The starting design was a 73-residue minibinder directed at a DUF2846 domain-containing protein from Haliscomenobacter, whose sequence here may represent a single domain. All structures and outcomes below were computed, and none was tested experimentally.

Target sequence: MLKYSFFVGLLLLFSAGENAEKATFVLYRGREFLGHAYEIKFNNHLVATIETNSFIEVVITPGKINIEASAFRGTKKTLTVTAEAGQVYFVKAYEEIDFWDHYLVMHLMDAEKAKKEVKKCLEIKVAKQPD

Starting design: MLTVEEKKEKFLKLGLTEEEFNQVLAAKNIEEFRHIMQALMNKVAEEWTDEEYAEAVALYEAMEKFMEERLSQ

Computed backbone of the complex, before any changes:
């Protein structure tokens, strides 16, 4: 009885066990001059609108993950990652601007470098995580 | 009111170059100025402090006004 009660309490305190079956993405933007806001979708599920100098944390079922970034009337860009269970992926995003268009370019980052950069960013809470 | 040389000095302090400043001044219209300025500022913006960002915004506004007057001739 007491051992099961302690185990359940410990499991509730360390809910990270559920993340072992999922993949985690940390998508972030560094500081940008007059940067636009972008809608971010994971497998066609809108997770957030990301602004300059911000990050989001997305927990999603492993497999083929399509990350889409779009601005109102802007070009859509996609990054595709084959994600594995229990892994954490860092995605750095930055705005490219030309005369006719602006769009968000995304790429995978080394985790140690990304963690240092993410510390500078403001977290945007994802209201509903994708499946 | 900042002179052109004072604008250039502030531009350089933000981490940009004299060649880039000349590129901005060579803009053919205000839309081109805005695109060039934003692209150049974005090359260095990630390294800025909050104070430097505020200075960059102030400089951009001053240069926009200057370019609007110059290009309206």
């Amino acid at each position: 009885m007491l051992k099961y009660s302690f185990f359940v309490g410990l499991l509730l305190l360390f809910s990270a066990g559920e993340n072992a079956e999922k993949a985690t993405f940390v998508l972030y933007r560094g500081r940008e001059f007059l940067g636009h806001a972008y809608e971010i979708k994971f497998n066609n599920h809108l997770v957030a609108t990301i602004e300059t100098n911000s990050f989001i944390e997305v927990v999603i079922t492993p497999g083929k993950i399509n990350i889409e970034a779009s601005a109102f009337r802007g070009t859509k860009k996609t990054l595709t990652v084959t994600a594995e269970a229990g892994q954490v992926y860092f995605v750095k995003a930055y705005e490219e601007i030309d005369f006719w268009d602006h769009y968000l370019v995304m790429h995978l980052m080394d985790a140690e470098k990304a963690k240092k950069e993410v510390k500078k960013c403001l977290e945007i809470k994802v209201a509903k995580q994708p499946d | 009111m900042l002179t052109v040389e004072e604008k250039k000095e502030k531009f350089l302090k933000l981490g940009l170059t004299e060649e880039e400043f000349n590129q901005v001044l060579a803009a053919k219209n205000i839309e081109e100025f805005r695109h060039i300025m934003q692209a150049l500022m974005n090359k260095v913006a990630e390294e800025w402090t909050d104070e430097e960002y505020a200075e960059a915004v102030a400089l951009y506004e001053a240069m926009e006004k200057f370019m609007e007057e110059r290009l309206s001739q």

The binder sat with helices 3 and 4 against the target loop running from G30 to G35. Binder residues M41, N42, W48, Y53, A56 and Y60 surrounded target F33, while Q38, N42 and Y53 hydrogen-bonded to the loop's backbone. On one side, binder E46 and D50 formed salt bridges with target K92 and R31, respectively. On the other, binder E32 and H35 lay against target F99. Each trial made substitutions in the binder and was compared with the parent, the best design up to that point.

## Trial 1

E46R with Y53R ranked far below the parent. No reliable pose was obtained. In the parent, E46 paired with target K92, and Y53 lay against target R31 and F33 while hydrogen-bonding to the L34 backbone. Two arginines near K92 and R31 plausibly introduced repulsion, although their effects could not be separated.

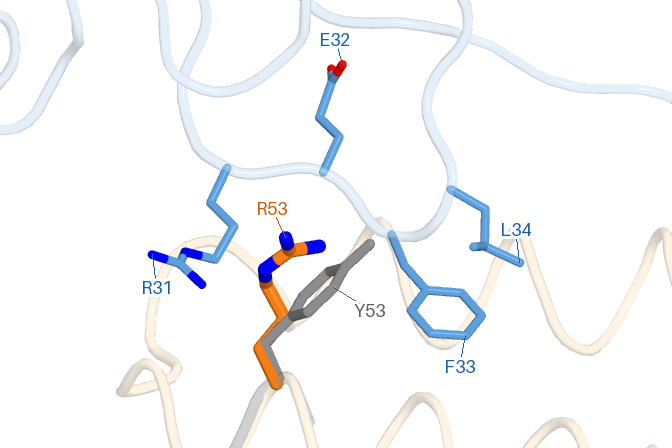
Y53R, laid onto the parent's pose, is shown near target R31, F33 and L34, with the old side chain gray, the new one orange and target residues blue. Dashes in these pictures mark polar contacts in a single prediction; the discussion ignores those that don't recur across predictions.

## Trial 2

Y53F with A56V was predicted to bind more weakly. Lacking the hydroxyl, F53 kept its contact with target R31 but lost both the L34 backbone hydrogen bond and the packing against F33. V56 still touched target F33, and binder Q38 gained contact with target L34. The missing hydroxyl was a likely cause, though the bulkier valine may have contributed.

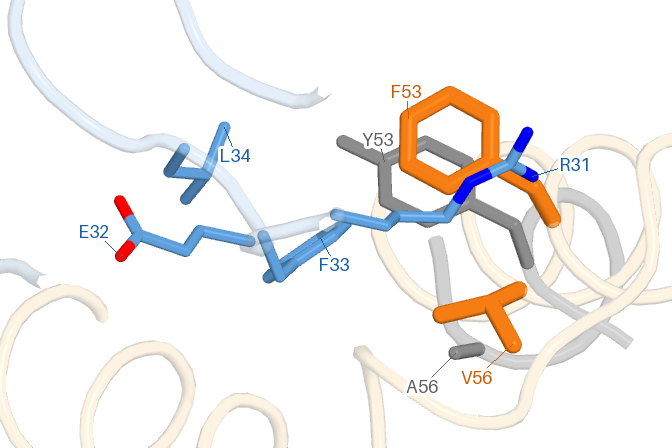
Y53F and A56V are shown with target residues R31 to L34.

## Trial 3

Y60V on its own ranked lower. The tyrosine on helix 4 had reached both F33 and L34 of the target, whereas valine reached only F33. The short side chain probably left part of this hydrophobic pair uncovered.

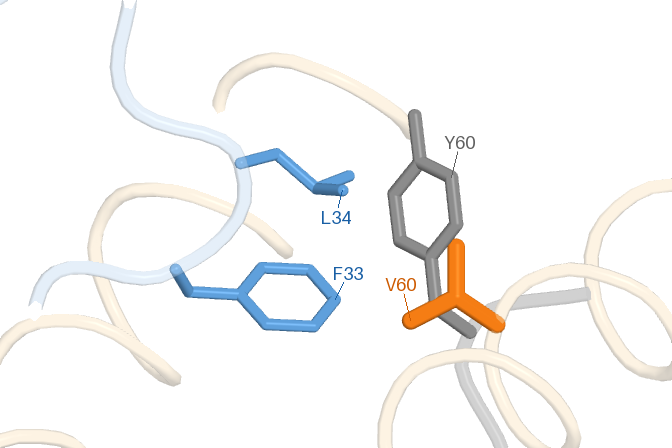
Y60V is shown beside target F33 and L34.

## Trial 4

Combining E32M and Y60I gave a design predicted to bind much more weakly. Its placement on the target was uncertain. Binder E32 had rested against target F99, and Y60 against target F33 and L34. Losing the ring at position 60 may again have mattered, but E32M was not tested alone.

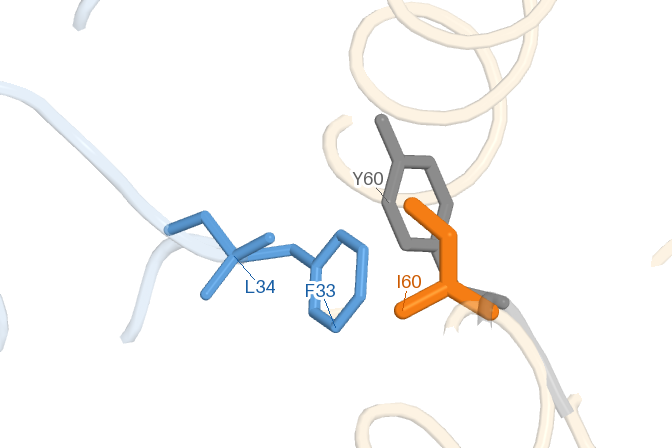
Y60I is shown with target F33 and L34.

## Trial 5

The pair N42R and E46K ranked below the parent. The model could not place this variant with confidence. The substitutions removed an amide that hydrogen-bonded to the target F33 backbone and a carboxylate that paired with target K92, and the long, positive replacements were probably ill suited to either role.

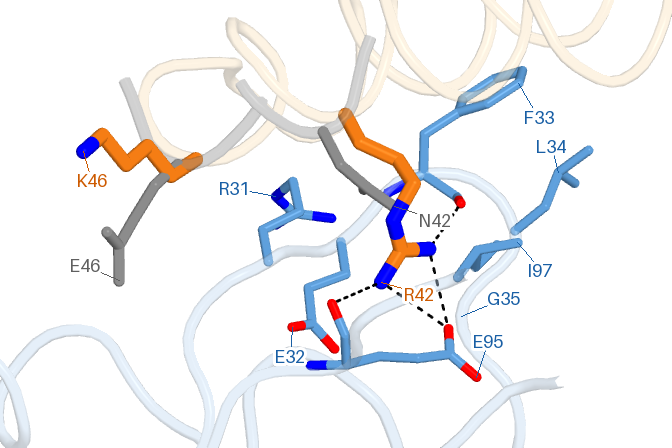
N42R and E46K are shown near target R31 to G35, E95 and I97.

## Trial 6

E46K alone was predicted to weaken binding. The glutamate had contacted target G30, bridged to K92 and shared a main-chain hydrogen bond with R31. Lysine only grazed R31, and neighboring binder A45 lost contact with target E32. Although E46 lay near the like-charged target E117, its pairing with K92 appeared to outweigh that repulsion.

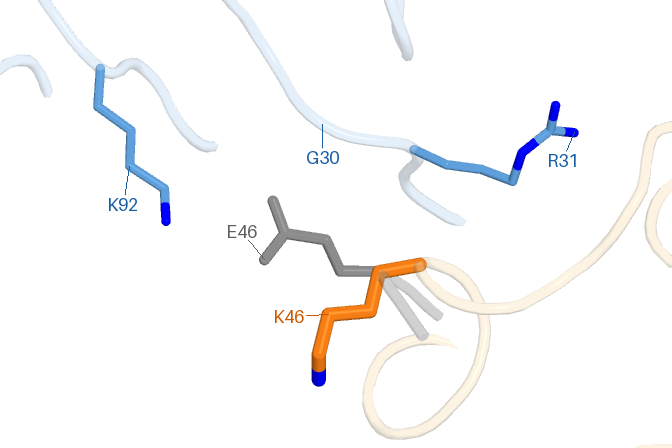
E46K is shown with target G30, R31 and K92.

## Trial 7

With H35Y, the design ranked higher. Histidine at this helix 3 position had touched only target F99, while tyrosine extended across I97, D98 and F99. The larger ring probably buried more of this partly hydrophobic patch. The variant became the parent.

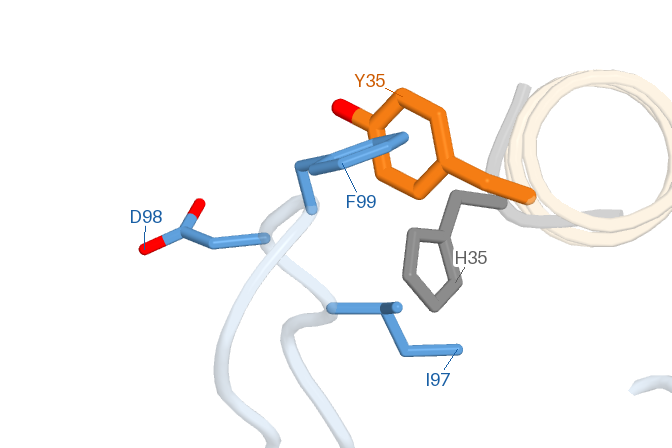
H35Y is shown against target I97, D98 and F99.

## Trial 8

V24A with A62S left the ranking essentially unchanged. Neither position, on helices 2 and 4 respectively, made lasting contact with the target before or after. A backbone hydrogen bond between binder T49 and target R31 disappeared at no evident cost. The parent was retained.

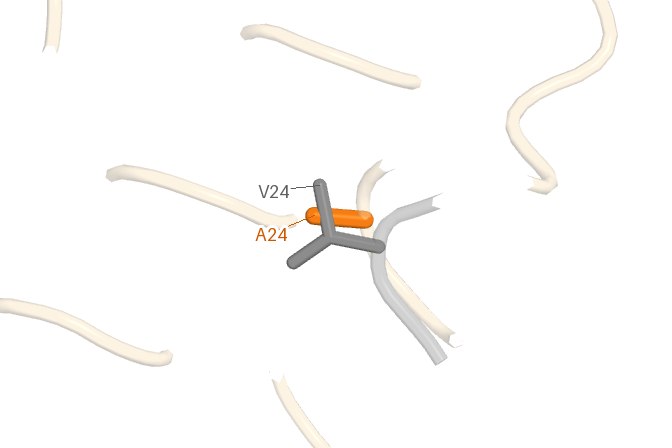
V24A is shown, with no target residue close enough to draw.

## Trial 9

M41W with V57M ranked far lower. W41 contacted target F33 as methionine had, and M57 reached target F33 and L34, where valine had only brushed F33. However, binder Y53 lost its hydrogen bond to the target L34 backbone. Enlarging both side chains may have crowded the pocket around F33 and disturbed that bond.

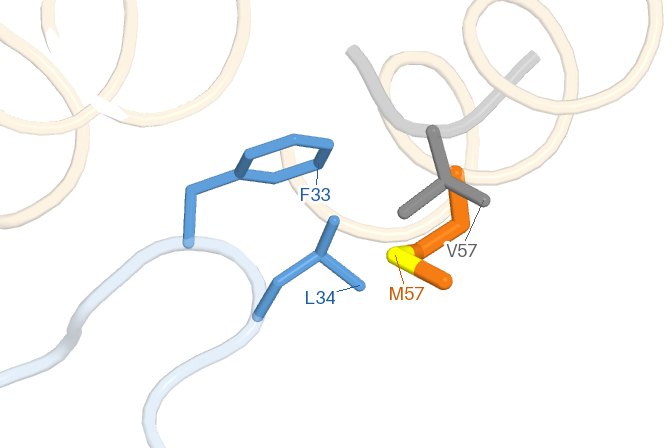
V57M is shown beside target F33 and L34.

## Trial 10

Predicted binding was much weaker after N42G and E46A. Glycine could not replace the side-chain hydrogen bond to the target F33 backbone, and binder Q38 lost its bond to that backbone too. A46 kept the main-chain bond with target R31 but lost the G30 contact and K92 salt bridge. A new contact between binder A45 and target F33 evidently did not compensate, and glycine may also have loosened helix 3.

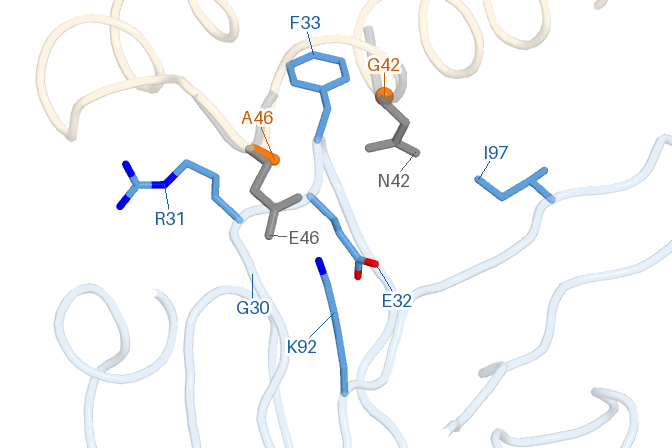
N42G and E46A are shown with target G30 to F33, K92 and I97.

## Trial 11

Y35F together with Y53I fell far below the parent in rank. No dependable pose emerged. Y35 had covered target I97 to F99, and Y53 had engaged target R31, F33 and L34. Isoleucine, lacking both ring and hydroxyl, was the more drastic change, but a cost from Y35F could not be excluded.

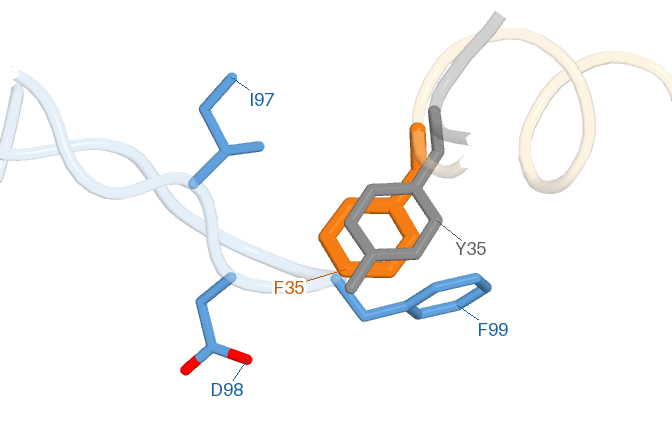
Y35F is shown near target I97, D98 and F99.

## Trial 12

L12V with V57L was predicted to bind more tightly. On helix 4, leucine settled against target F33, which valine had scarcely reached. Position 12, on helix 1, stayed out of the interface, and binder T49 lost its backbone hydrogen bond to target R31. Better filling around F33 was the likelier explanation, although V57L was not isolated. Both substitutions were carried forward.

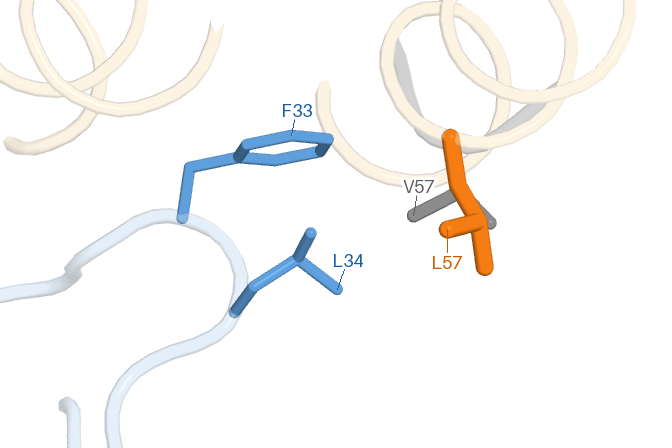
V57L is shown beside target F33 and L34.

## Trial 13

A39V and M41L together ranked above the parent. V39 made a marginal contact with target I97 where alanine had made no steady one. L41 preserved the packing against target F33, and binder N42 regained side-chain contact with that ring. The compact aliphatic residues may have improved the fit of helix 3, though neither could be credited alone. This variant became the parent.

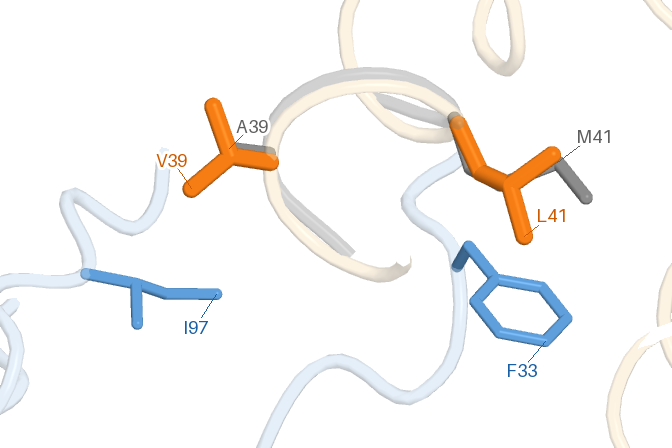
A39V and M41L are shown with target F33 and I97.

## Trial 14

A62S alone ranked about level with the parent. Neither alanine nor serine engaged the target, consistent with a site that tolerated a small polar group. The substitution was not kept.

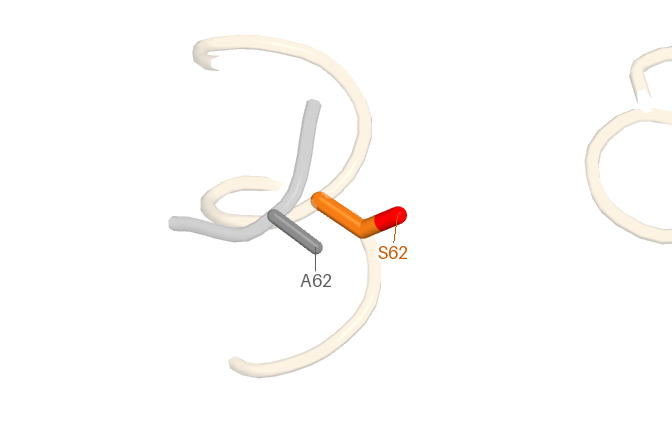
A62S is shown, with no target residue within drawing range.

## Trial 15

The single substitution W48R was predicted to weaken binding greatly. This residue, in the loop between helices 3 and 4, kept its backbone hydrogen bond to target R31 but lost contact with F33. The indole probably formed a wall of the F33 pocket that a flexible, charged side chain could not rebuild.

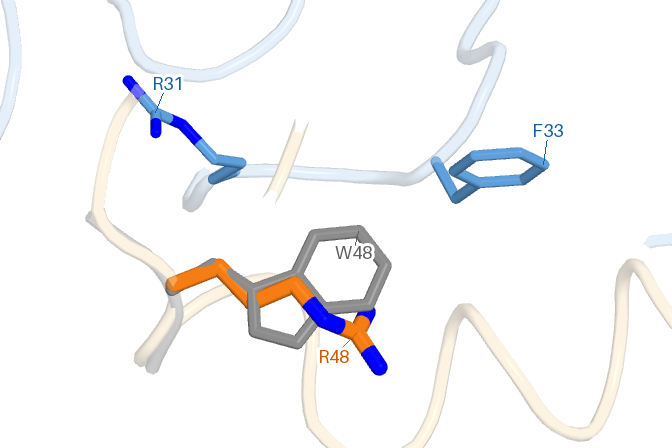
W48R is shown with target R31 and F33.

## Trial 16

I36L with A62S made no appreciable difference to predicted binding. Although position 36 lay on helix 3, neither isoleucine nor leucine made sustained contact with the target, and position 62 again made none. The parent stood.

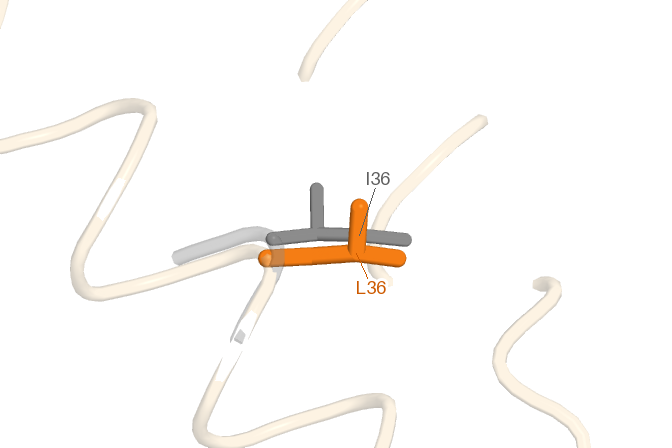
I36L is shown, with no target residue near enough to include.

## Trial 17

D50Y with Y53F ranked much lower. Y50 lay against target R31 in place of the salt bridge, while F53 kept contact with target R31 and F33 but lost the L34 hydrogen bond. Binder A45 also lost contact with target E32, binder E46 its main-chain bond to target R31, and binder E47 a salt bridge with target K120. Removing two polar anchors may have shifted this whole edge of the interface.

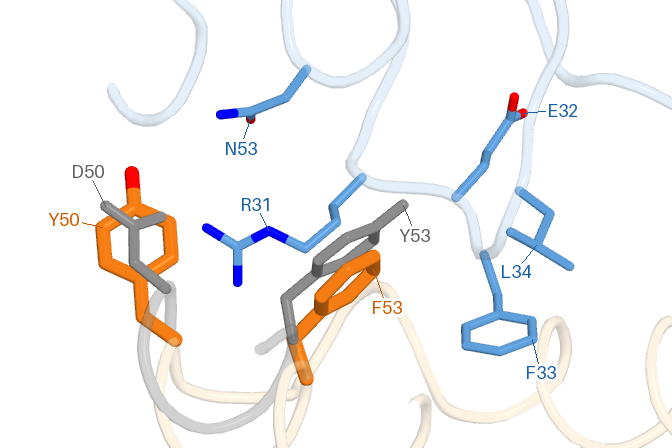
D50Y and Y53F are shown with target R31 to L34 and target N53.

## Trial 18

The ranking held roughly steady with E20D and N29T. These positions, on helix 2 and in a loop, had no persistent target contact in either form, which probably explained the tolerance. Neither substitution was carried forward.

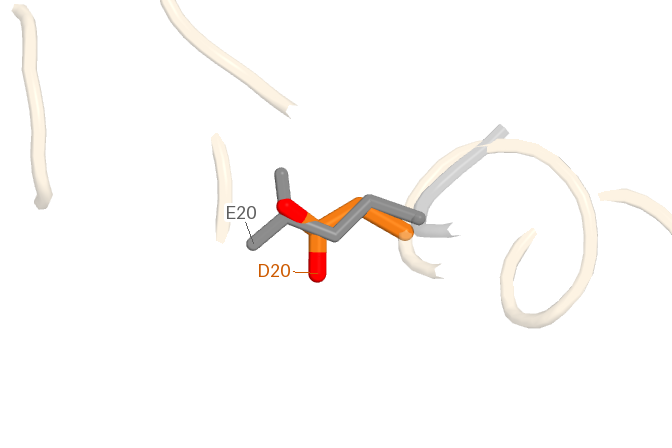
E20D is shown, with no target residue close enough to appear.

## Trial 19

L41Y with Y53D was predicted to bind far more weakly. Y41 still touched target F33, but D53 made only glancing contact with target R31 and none with F33 or L34. Binder Q38 lost its hydrogen bond to the target F33 backbone, A56 its contact with that ring, and E47 its salt bridge with target K120. Aspartate was probably too short to stand in for tyrosine, and Y41 may have added crowding.

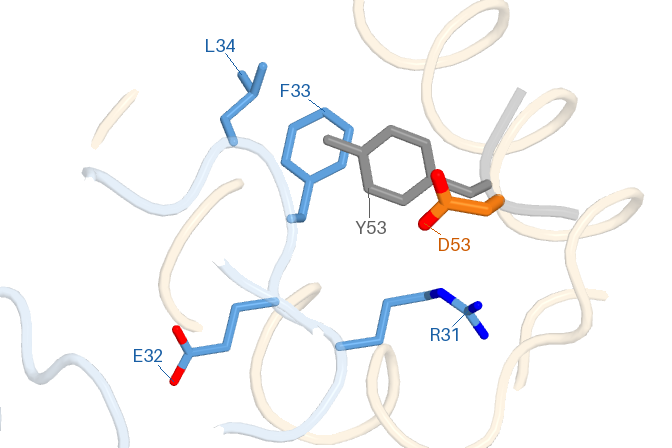
Y53D is shown with target residues R31 to L34.

## Resulting design

The best design came from trial 13 and carried L12V, H35Y, A39V, M41L and V57L. It ranked far above the starting design, and its interface was predicted with confidence.

Final design: MLTVEEKKEKFVKLGLTEEEFNQVLAAKNIEEFRYIMQVLLNKVAEEWTDEEYAEALALYEAMEKFMEERLSQ

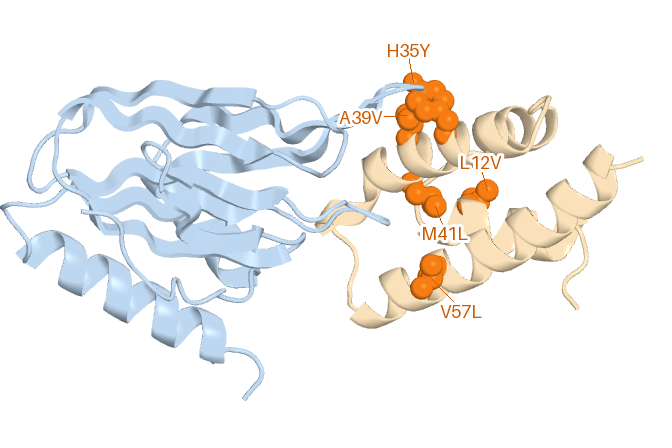
The whole final complex is shown with the target pale blue, the binder pale orange and the side chains that differ from the start as orange spheres.

## What the predictions favor

The predictions favored a close-fitting hydrophobic pocket around target F33, formed by binder L41, W48, Y53, A56, L57 and Y60. Single substitutions supported keeping the large rings at 48 and 60. Leucine appeared suitable at 41 and 57, whereas both variants with an aromatic residue at 41 ranked far lower, each alongside a second substitution. At binder position 35, tyrosine was preferred to histidine for covering target I97 to F99.

The favored designs also held the target loop's backbone through binder Q38, N42 and Y53. Every variant that replaced Y53 ranked lower, though none changed it alone, which suggested a need for both ring and hydroxyl. Acidic residues at binder positions 46, 47 and 50 complemented target K92, K120 and R31, with the most direct evidence at 46.

On these predictions, a binder should avoid positive charge at 46 or 48, short side chains at 60, crowding around target F33 and loss of the hydrogen bonds to the loop. The substitutions tried at binder positions 20, 24, 29, 36 and 62, which lacked steady target contacts, made little difference.